The target is the ribosomal processing cysteine protease Prp from Eubacteriales.

Target sequence: MTIIQIENDPGHYKLVAIGHAGRAEGEDGNLVCAAVSALTQTLVQFCRDRSSRIAQYNDRIGDADIYIRACTIRPDPEISGAFALVETGLRMVEKSNPGRIQIVGGESMHTE

Starting antibody Fv, with heavy (HC) and light (LC) chains each numbered sequentially: VH: EVQLVESGGGLVQPGGSLRLSCAASGFRFSRSYMSWVRQAPGKGLEWVSVITNDGDTHYADSVKGRFTISRHNSKNTLYLQMNSLRAEDTAVYYCARQGLGNPVWGQGTTVTVSS VL: DIVMTQSPSFLSASVGDRVTITCRASQGISKALAWYQQKPGKAPKLLIYAADLLESGVPSRFSGSGSGTEFTLTISSLQPEDFATYYCQQLFNFLSFTFGQGTKLEIK

In silico complex, binder last:
């Protein structure tokens, strides 16, 4: 199971993803891992492309873990929006694949 | 700045009740998992309870059925209702924002259960 | 619950020594582990999160390593202010955040 936490506070943006999603019976490849990887690595590239305006930026893409930390001097609506968009995508994957990924914290799309 | 401030500790008799509060600021409280952690005198840290952003609760076996964690999101406040208190519940109780990344801690409030 | 076991429970070392503390989980927790420093009368202070990531403001002499079931906190050159008790915490089961029993570090 992949466990994901997303922090999206003013000036402080972080994503941590740990572990592999298990394969579903009869699944060709691991579609959940592919979806999570696409969403999280897109966020990494989005932040890297803008790293010159990020006061502290770190990322790590490992075999079974992804870490992104972006700290900005002032709140950054573009970075915040990117984190919110990726959270939305990851929640869609979570809802469609119970027990394979789990997002810790945040809000549901319905209660915003 | 993220801050967690516990209150409501004190001296109570065995079998008594006490309610702890934790005031939170500087982060989106309603989106966070929140927990209570305690430390008995001279002992290590012990997780007590957690409440999710959706209001689901979980307890350590040592307190299950006696303690109730709750939250009031519009007041940015976490609670721990402690009933049927025992001498072994004597501890400093910490409020914590929990997660995979960087947990945040309060300063603690002291609960003493003695006759 | 995931049982966390620290080793050693007590450690005595001199200023300048390299100190290693280990933490073992009863099941795989990937890198979902934090290390804390606690001085007497104070709340725990986060040192390391995600097994090997240094918290902001923590001296670079602290480092973490490990994945799965075995984890290590290292202090590369012990300083007098490092006298404390150290705890690991698993963050993998986010509905039960259990701690190791602690390692008391005493400096000669």
């Amino acid at each position: 199971m992949t466990i994901i936490q997303i922090e999206n506070d003013p000036g402080h943006y972080k994503l941590v993803a740990i572990g592999h999603a298990g394969r579903a019976e009869g699944e060709d490849g691991n579609l959940v891992c592919a979806a999570v990887s696409a969403l999280t690595q897109t966020l990494v590239q989005f932040c890297r492309d803008r790293s010159s305006r990020i006061a502290q930026y770190n990322d790590r893409i490992g075999d079974a873990d992804i870490y992104i930390r972006a700290c900005t001097i002032r709140p950054d609506p573009e970075i915040s929006g990117a984190f919110a968009l990726v959270e939305t995508g990851l929640r869609m994957v979570e809802k469609s694949n119970p027990g394979r990924i789990q997002i810790v914290g945040g809000e549901s799309m319905h209660t915003e | 700045e993220v801050q967690l401030v516990e209150s409501g500790g004190g001296l109570v008799q065995p079998g008594g009740s006490l309610r702890l509060s934790c005031a939170a600021s500087g982060f989106r409280f309603s989106r966070s998992y929140m927990s209570w952690v305690r430390q008995a005198p001279g002992k290590g840290l012990e997780w007590v309870s957690v409440i999710t952003n959706d209001g689901d609760t979980h307890y350590a076996d040592s307190v299950k059925g006696r303690f109730t964690i709750s939250r009031h999101n519009s007041k940015n406040t976490l609670y721990l209702q402690m009933n049927s208190l025992r001498a072994e519940d004597t501890a400093v109780y910490y409020c914590a924002r929990q997660g995979l990344g960087n947990p945040v801690w309060g300063q603690g409030t002291t609960v003493t259960v003695s006759s | 619950d995931i049982v966390m076991t620290q080793s050693p429970s007590f450690l005595s070392a001199s200023v300048g020594d390299r100190v290693t503390i280990t933490c073992r989980a009863s099941q795989g927790i990937s890198k979902a582990l934090a290390w804390y420093q606690q001085k007497p009368g104070k709340a725990p202070k986060l040192l390391i999160y995600a097994a090997d990531l240094l918290e902001s403001g923590v001296p670079s002499r602290f480092s973490g390593s490990g994945s799965g079931t075995e984890f290590t906190l290292t202090i590369s050159s012990l300083q007098p202010e490092d006298f404390a008790t150290y705890y690991c915490q698993q963050l993998f089961n986010f509905l039960s955040f259990t701690f190791g029993q602690g390692t008391k570090l005493e400096i000669k």

All structures and binding effects here are model predictions, and experiments might show otherwise.

Q: LC Phe92 rests against target Ile3. What does tyrosine in its place do?

A: It is predicted to be harmless but no help, so the starting design stays. The ring still meets target Ile3, and the added hydroxyl seems to contribute little.

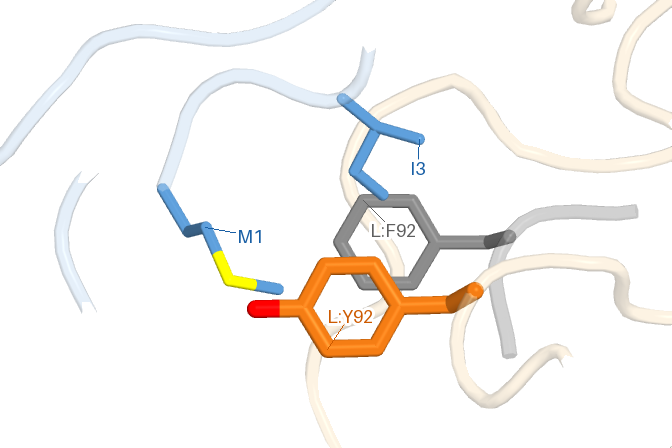
Tyrosine (orange) in place of LC Phe92 (gray), with target Met1 and Ile3 (blue). In every panel, a dashed line is a polar contact in that particular model; the text follows the consensus of the predictions, so the two can differ.

Q: LC Phe97, in CDR-L3, has no lasting contact with the target. How does valine in its place fare?

A: The mutant ranks better and becomes the best design so far. Valine makes no steady contact either, but hydrogen bonds appear from the HC Gly101 backbone to target Lys14 and from HC Asn102 to target Glu7. The smaller side chain may act indirectly, letting CDR-H3 settle differently.

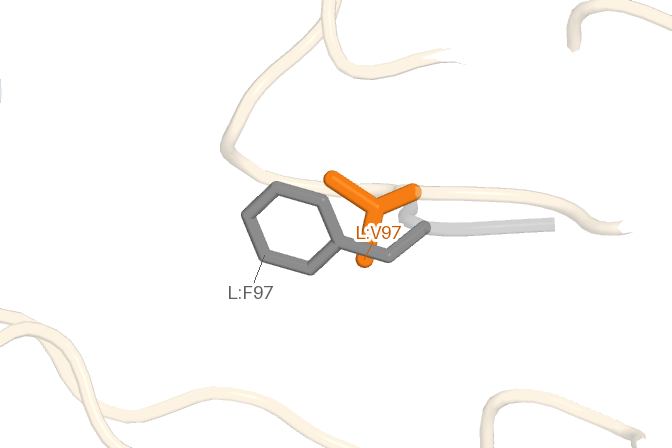
Valine in place of LC Phe97, with no target residue near enough to draw.

Q: The HC Gly101 backbone hydrogen-bonds to target Lys14, and LC Asp52 lies near the like charge of target Asp65. What follows from arginine in place of HC Gly101 and glutamate in place of LC Asp52?

A: The pair is expected to hurt greatly and is dropped. In a shifted pose, the arginine forms a salt bridge with target Glu7 but approaches positive Lys14, while the glutamate remains near target Asp65. Repulsion or lost glycine flexibility could be responsible, though neither change is isolated.

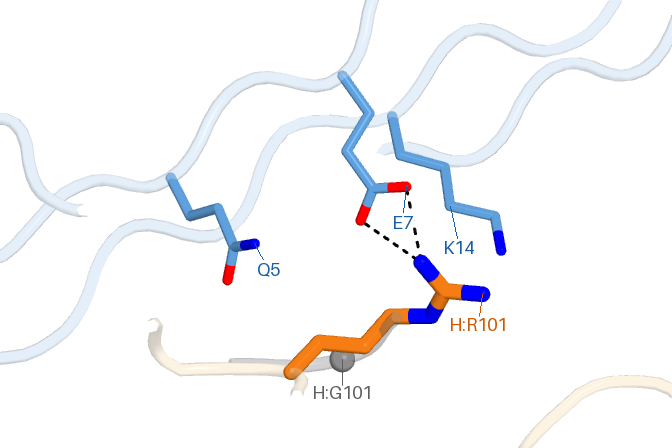
Arginine in place of HC Gly101, with target Gln5, Glu7 and Lys14.

Q: HC Tyr33, in CDR-H1, lies against target Val104 and Gly105. What about isoleucine in its place?

A: This is predicted to impair binding severely, and tyrosine stays. Isoleucine keeps target Val104 but loses Gly105, and hydrogen bonds vanish elsewhere. A branched side chain probably covers this surface less well than a broad ring.

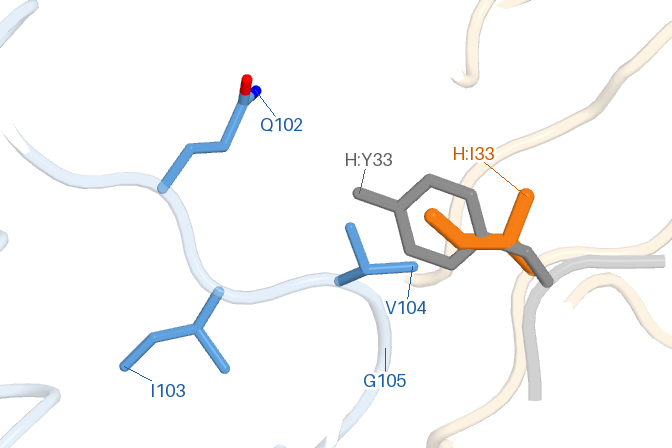
Isoleucine in place of HC Tyr33, with target Gln102, Ile103, Val104 and Gly105.

Q: HC Gly99, in CDR-H3, only grazes target Gln5. How does glutamine in its place rank?

A: It ranks about the same and is not kept. Glutamine packs against target Gln5, and the pose moves. LC Tyr49 gains a hydrogen bond to target Lys14 while CDR-H1 loses contacts, so gains and losses may cancel.

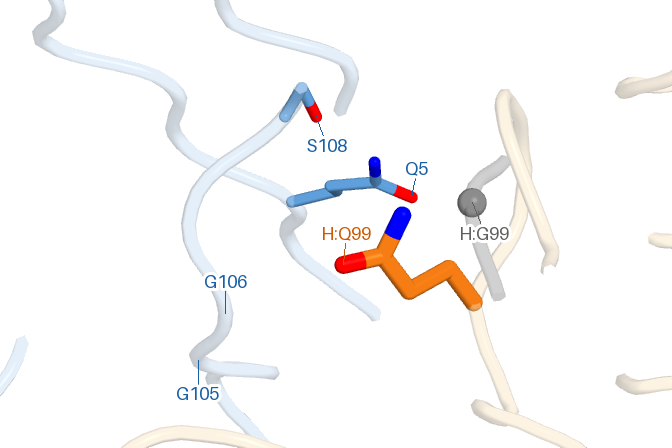
Glutamine in place of HC Gly99, with target Gln5, Gly105, Gly106 and Ser108.

Q: HC Phe27 brushes target Asp9. What is expected of leucine in its place?

A: It is expected to reduce affinity and is set aside. Leucine only skims target Met109, and HC Arg28 and HC Arg31 lose hydrogen bonds to target Asp9 and Ile6, respectively. The phenylalanine may support the shape of CDR-H1.

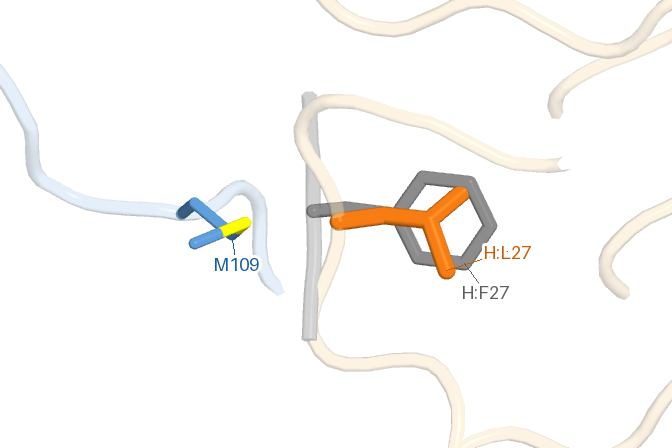
Leucine in place of HC Phe27 near target Met109, with the old binder overlaid on the new pose.

Q: HC Asp54 hydrogen-bonds to target Ser108, and LC Ser30 lightly touches target Ile18 and Gly19. What happens with asparagine in place of HC Asp54 and arginine in place of LC Ser30?

A: The combination is predicted to be very harmful and is discarded. Arginine reaches target Gly19 and bonds to the Met1 backbone, but asparagine loses the bond to target Ser108, and CDR-H1 loses bonds too. These losses may outweigh the gains, with either change potentially at fault.

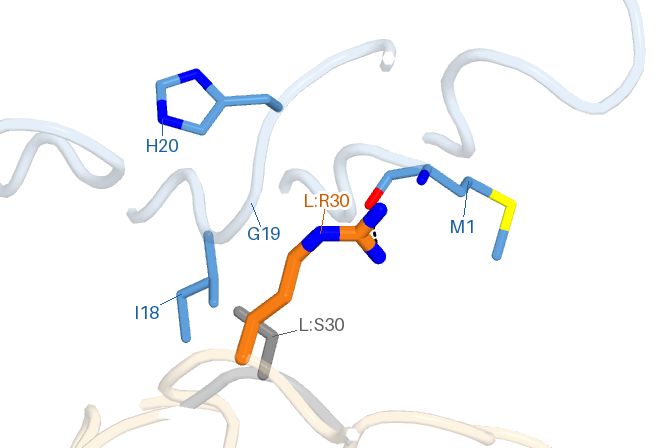
Arginine in place of LC Ser30, with target Met1, Ile18, Gly19 and His20.

Q: HC Arg28 hydrogen-bonds with target Asn8 and Asp9 and forms a salt bridge with Glu107, while HC Gly99 grazes target Gln5. What comes of glutamine in place of HC Arg28 and leucine in place of HC Gly99?

A: Together they are predicted to improve binding, and both join LC Val97 in the best design so far. Glutamine has no steady contact, while leucine packs against target Gln5. As the pose shifts, HC Arg31 gives up several contacts, but HC Tyr33 bonds to target Gln102, LC Tyr49 bonds to target Lys14, and LC Lys31 meets target Ile18. The new seating may explain the gain, which cannot be credited to either change alone.

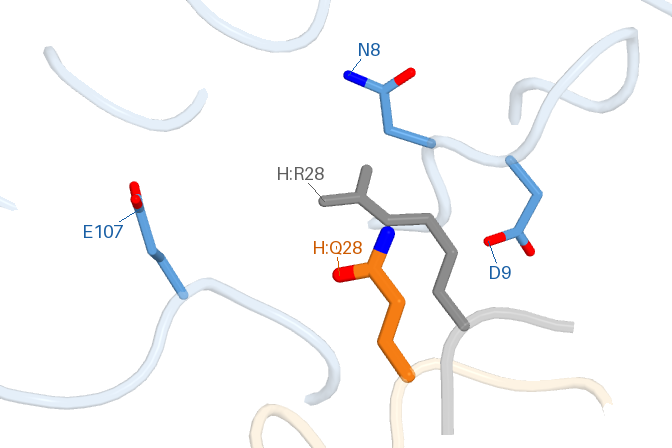
Glutamine in place of HC Arg28, with target Asn8, Asp9 and Glu107.

Q: LC Ala32, in CDR-L1, just reaches target Ile3 and Ile18. What does histidine in its place bring?

A: The mutant ranks far worse, so alanine stays. Histidine contacts target Ile18 and bonds to the Gly19 backbone, but the pose moves, parting LC Lys31 from target Ile18 and LC Leu53 from target Val16. The ring is probably too bulky here.

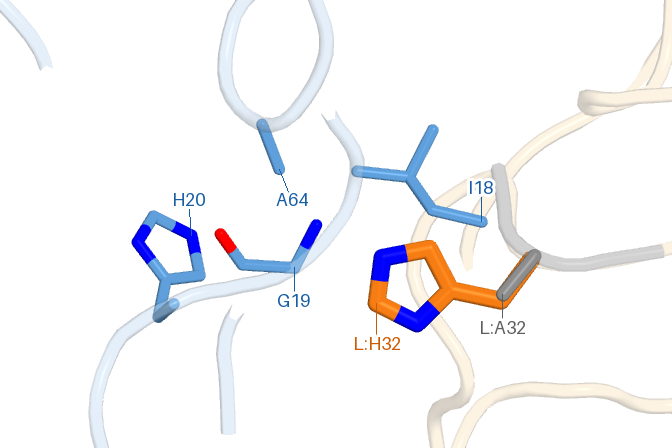
Histidine in place of LC Ala32 near target Ile18, Gly19, His20 and Ala64, with the old binder overlaid on the new pose.

Q: LC Leu53, in CDR-L2, sits against target Val16 and Tyr67. How does arginine in its place fare?

A: It is expected to hurt and is not adopted. Arginine keeps target Tyr67 but loses Val16 and brings positive charge near Arg60. Poorer hydrophobic packing and repulsion are the likely costs.

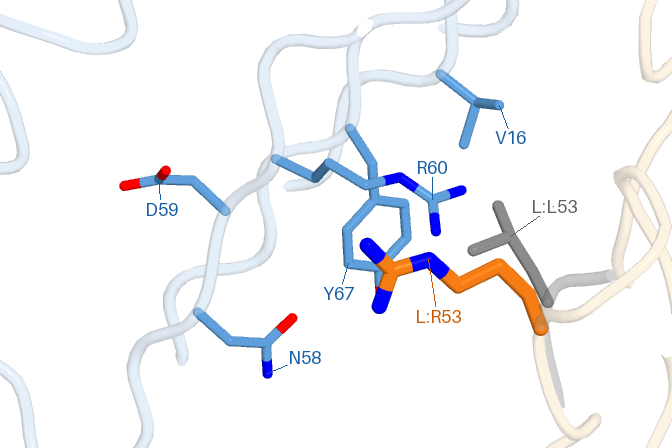
Arginine in place of LC Leu53, with target Val16, Asn58, Asp59, Arg60 and Tyr67.

Q: HC Gln28 has no steady contact, while LC Leu53 meets target Val16 and Tyr67. What about threonine in place of HC Gln28 with arginine in place of LC Leu53?

A: The pair ranks worse, and neither is kept. Threonine merely brushes target Glu107 and Ser108. Arginine hydrogen-bonds to target Asn58, which apparently cannot offset losing Val16 and sitting near Arg60.

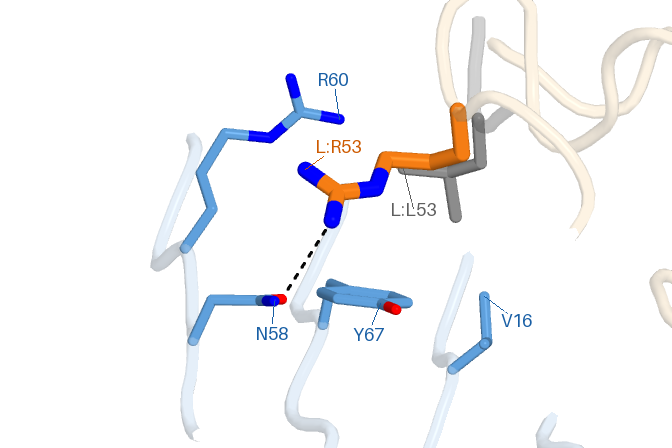
Arginine in place of LC Leu53, with target Val16, Asn58, Arg60 and Tyr67.

Q: HC Leu100 nestles among target Ile3, Gln5, Val16 and Ile18, its backbone bonded to that glutamine. What does isoleucine in its place do?

A: It is predicted to be harmful, and leucine remains. Isoleucine has the same partners, so its own contacts do not explain the result. Branching nearer the backbone may subtly alter the fit, as LC Lys31 loses its contacts with target Ile18 and Asp65.

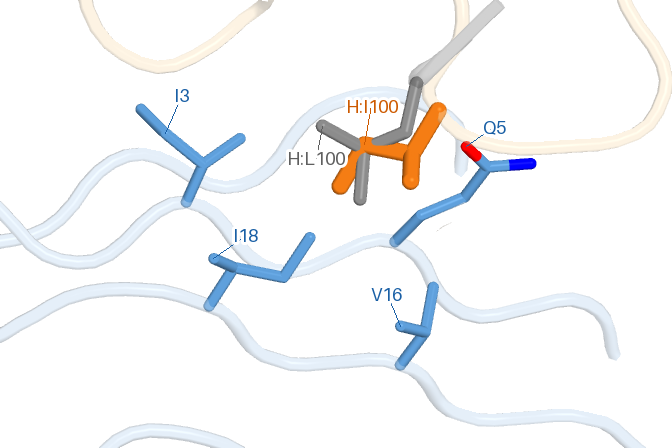
Isoleucine in place of HC Leu100, with target Ile3, Gln5, Val16 and Ile18.

Q: HC Tyr33 hydrogen-bonds to target Gln102, and LC Leu53 covers target Val16 and Tyr67. What results from tryptophan in place of HC Tyr33 and arginine in place of LC Leu53?

A: They are expected to reduce affinity sharply and are dropped. The pose shifts, tryptophan trades the bond to target Gln102 for packing against Val104, and arginine again lies near target Arg60. Arginine alone costs less, so tryptophan seems to add a penalty in this pairing.

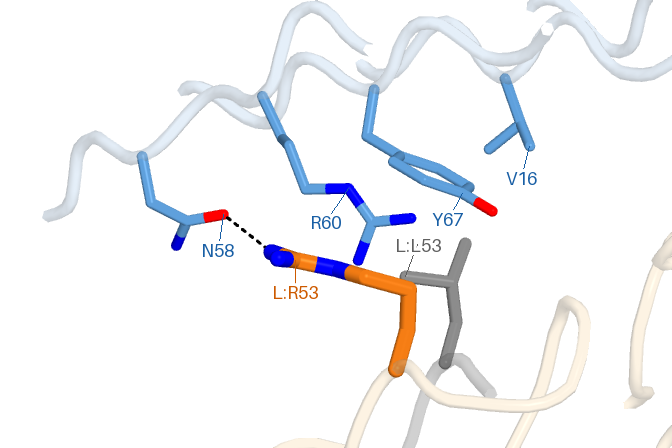
Arginine in place of LC Leu53, with target Val16, Asn58, Arg60 and Tyr67.

Q: HC Tyr33 bonds to target Gln102, whereas LC Leu95 has no lasting contact. How do tryptophan in place of HC Tyr33 and tyrosine in place of LC Leu95 rank?

A: They rank about level with the best design so far, which stands. Both rings lightly touch target Gln102, and tryptophan also grazes Ile103. The hydrogen bond appears dispensable here, perhaps because an aromatic ring remains.

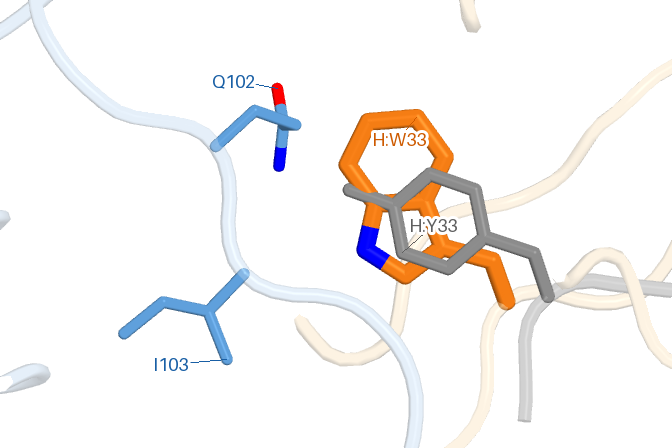
Tryptophan in place of HC Tyr33, with target Gln102 and Ile103.

Q: LC Leu53 contacts target Val16 and Tyr67, and LC Phe94 leans on target Val104. What is the effect of arginine in place of LC Leu53 and valine in place of LC Phe94?

A: This mutant is predicted to impair binding greatly and is discarded. Arginine presses against target Tyr67 and the like-charged Arg60. Valine meets target Gln102 and Val104, while HC Tyr33 loses its hydrogen bond. The drop exceeds that for arginine alone, suggesting that the phenylalanine ring matters, at least in this combination.

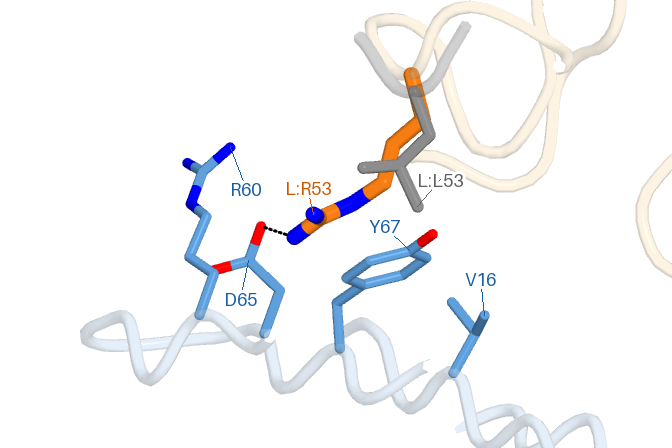
Arginine in place of LC Leu53, with target Val16, Arg60, Asp65 and Tyr67.

Q: HC Gly101 now has no steady target contact. What does serine in its place do?

A: It ranks worse, so glycine stays. Serine hydrogen-bonds to target Glu7 and Lys14, but the pose moves, and HC Tyr33 and LC Tyr49 lose their hydrogen bonds. A side chain here may disturb a loop shape that glycine permits.

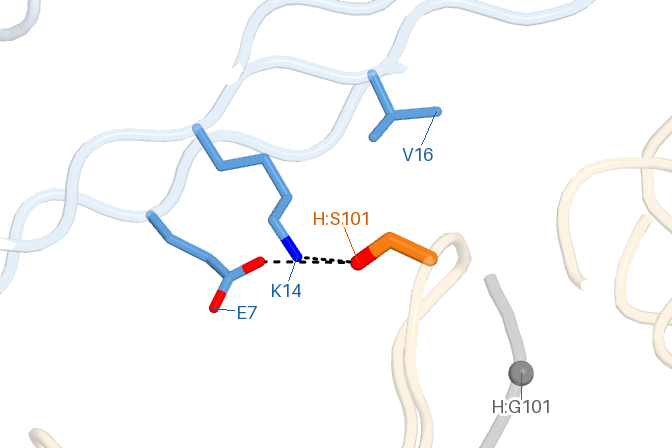
Serine in place of HC Gly101 near target Glu7, Lys14 and Val16, with the old binder overlaid on the new pose.

Q: HC Gln28 lacks a stable partner, and HC Tyr33 bonds to target Gln102. What about threonine in place of HC Gln28 with tryptophan in place of HC Tyr33?

A: The pair is predicted to be harmless, with no gain to carry forward. Threonine skims target Asp9, and tryptophan skims target Gln102 and Ile103. Another aromatic ring again seems tolerable when LC Leu53 is present.

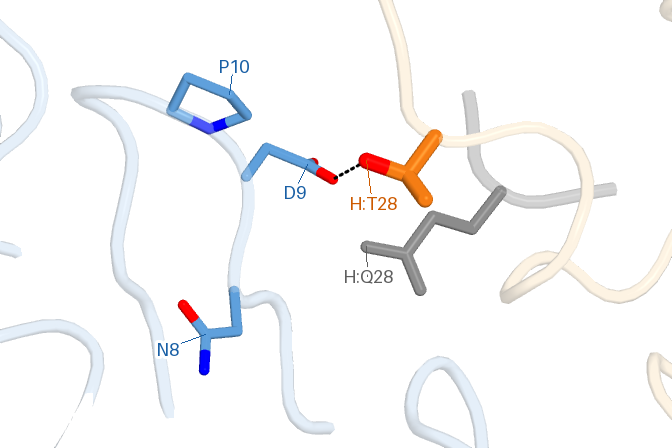
Threonine in place of HC Gln28, with target Asn8, Asp9 and Pro10.

Q: LC Leu53 packs against target Val16 and Tyr67. What is expected of glycine in its place?

A: Glycine is expected to hurt and is not kept. It loses both contacts and only grazes target Arg60 as the pose shifts. Since no charge is added, the leucine's packing probably matters in itself.

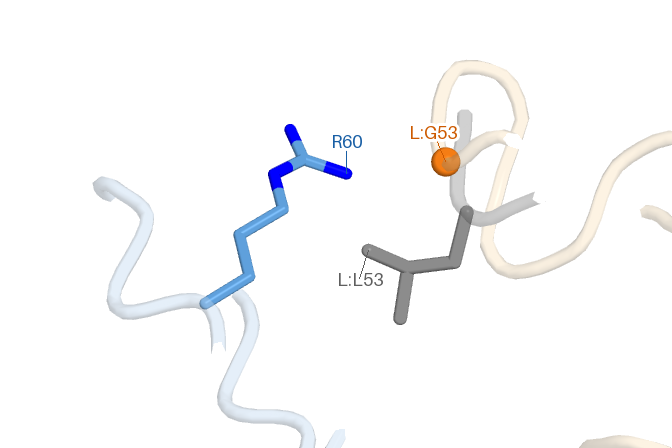
Glycine in place of LC Leu53 near target Arg60, with the old binder overlaid on the new pose.

The best design overall has valine in place of LC Phe97, glutamine in place of HC Arg28 and leucine in place of HC Gly99. It ranks far better than the start, and its interface is predicted with confidence.

Final sequence: VH: EVQLVESGGGLVQPGGSLRLSCAASGFQFSRSYMSWVRQAPGKGLEWVSVITNDGDTHYADSVKGRFTISRHNSKNTLYLQMNSLRAEDTAVYYCARQLLGNPVWGQGTTVTVSS VL: DIVMTQSPSFLSASVGDRVTITCRASQGISKALAWYQQKPGKAPKLLIYAADLLESGVPSRFSGSGSGTEFTLTISSLQPEDFATYYCQQLFNFLSVTFGQGTKLEIK

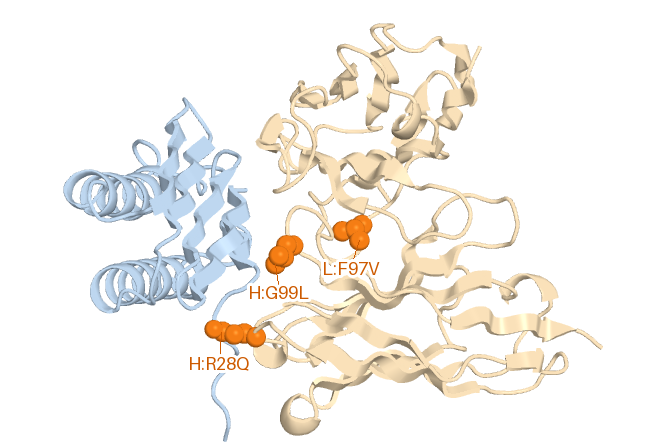
The final complex, with the target pale blue, the binder pale orange and the side chains that differ from the start as orange spheres.

The predictions favor a binder that lays hydrophobic side chains across the target's strands: HC Leu100 on target Ile3, Gln5, Val16 and Ile18, LC Leu53 on target Val16 and Tyr67, and LC Phe94 on target Val104. HC Leu99, against target Gln5, is favored together with HC Gln28, and LC Val97 appears to help indirectly.

Polar contacts surround this patch. HC position 33 seems to need an aromatic ring, with tyrosine bonding to target Gln102. LC Tyr49 bonds to target Lys14, and salt bridges join HC Arg31 to target Glu87, LC Lys31 to target Asp65 and LC Asp52 to target Arg60, though none of these four is tested alone.

The predictions also favor keeping HC Phe27 and the small LC Ala32 and HC Gly101. They disfavor isoleucine in place of HC Leu100, and replacing LC Leu53 with glycine or with a positive charge beside target Arg60. New hydrogen bonds alone are a poor guide, since several mutants gain them and still rank worse.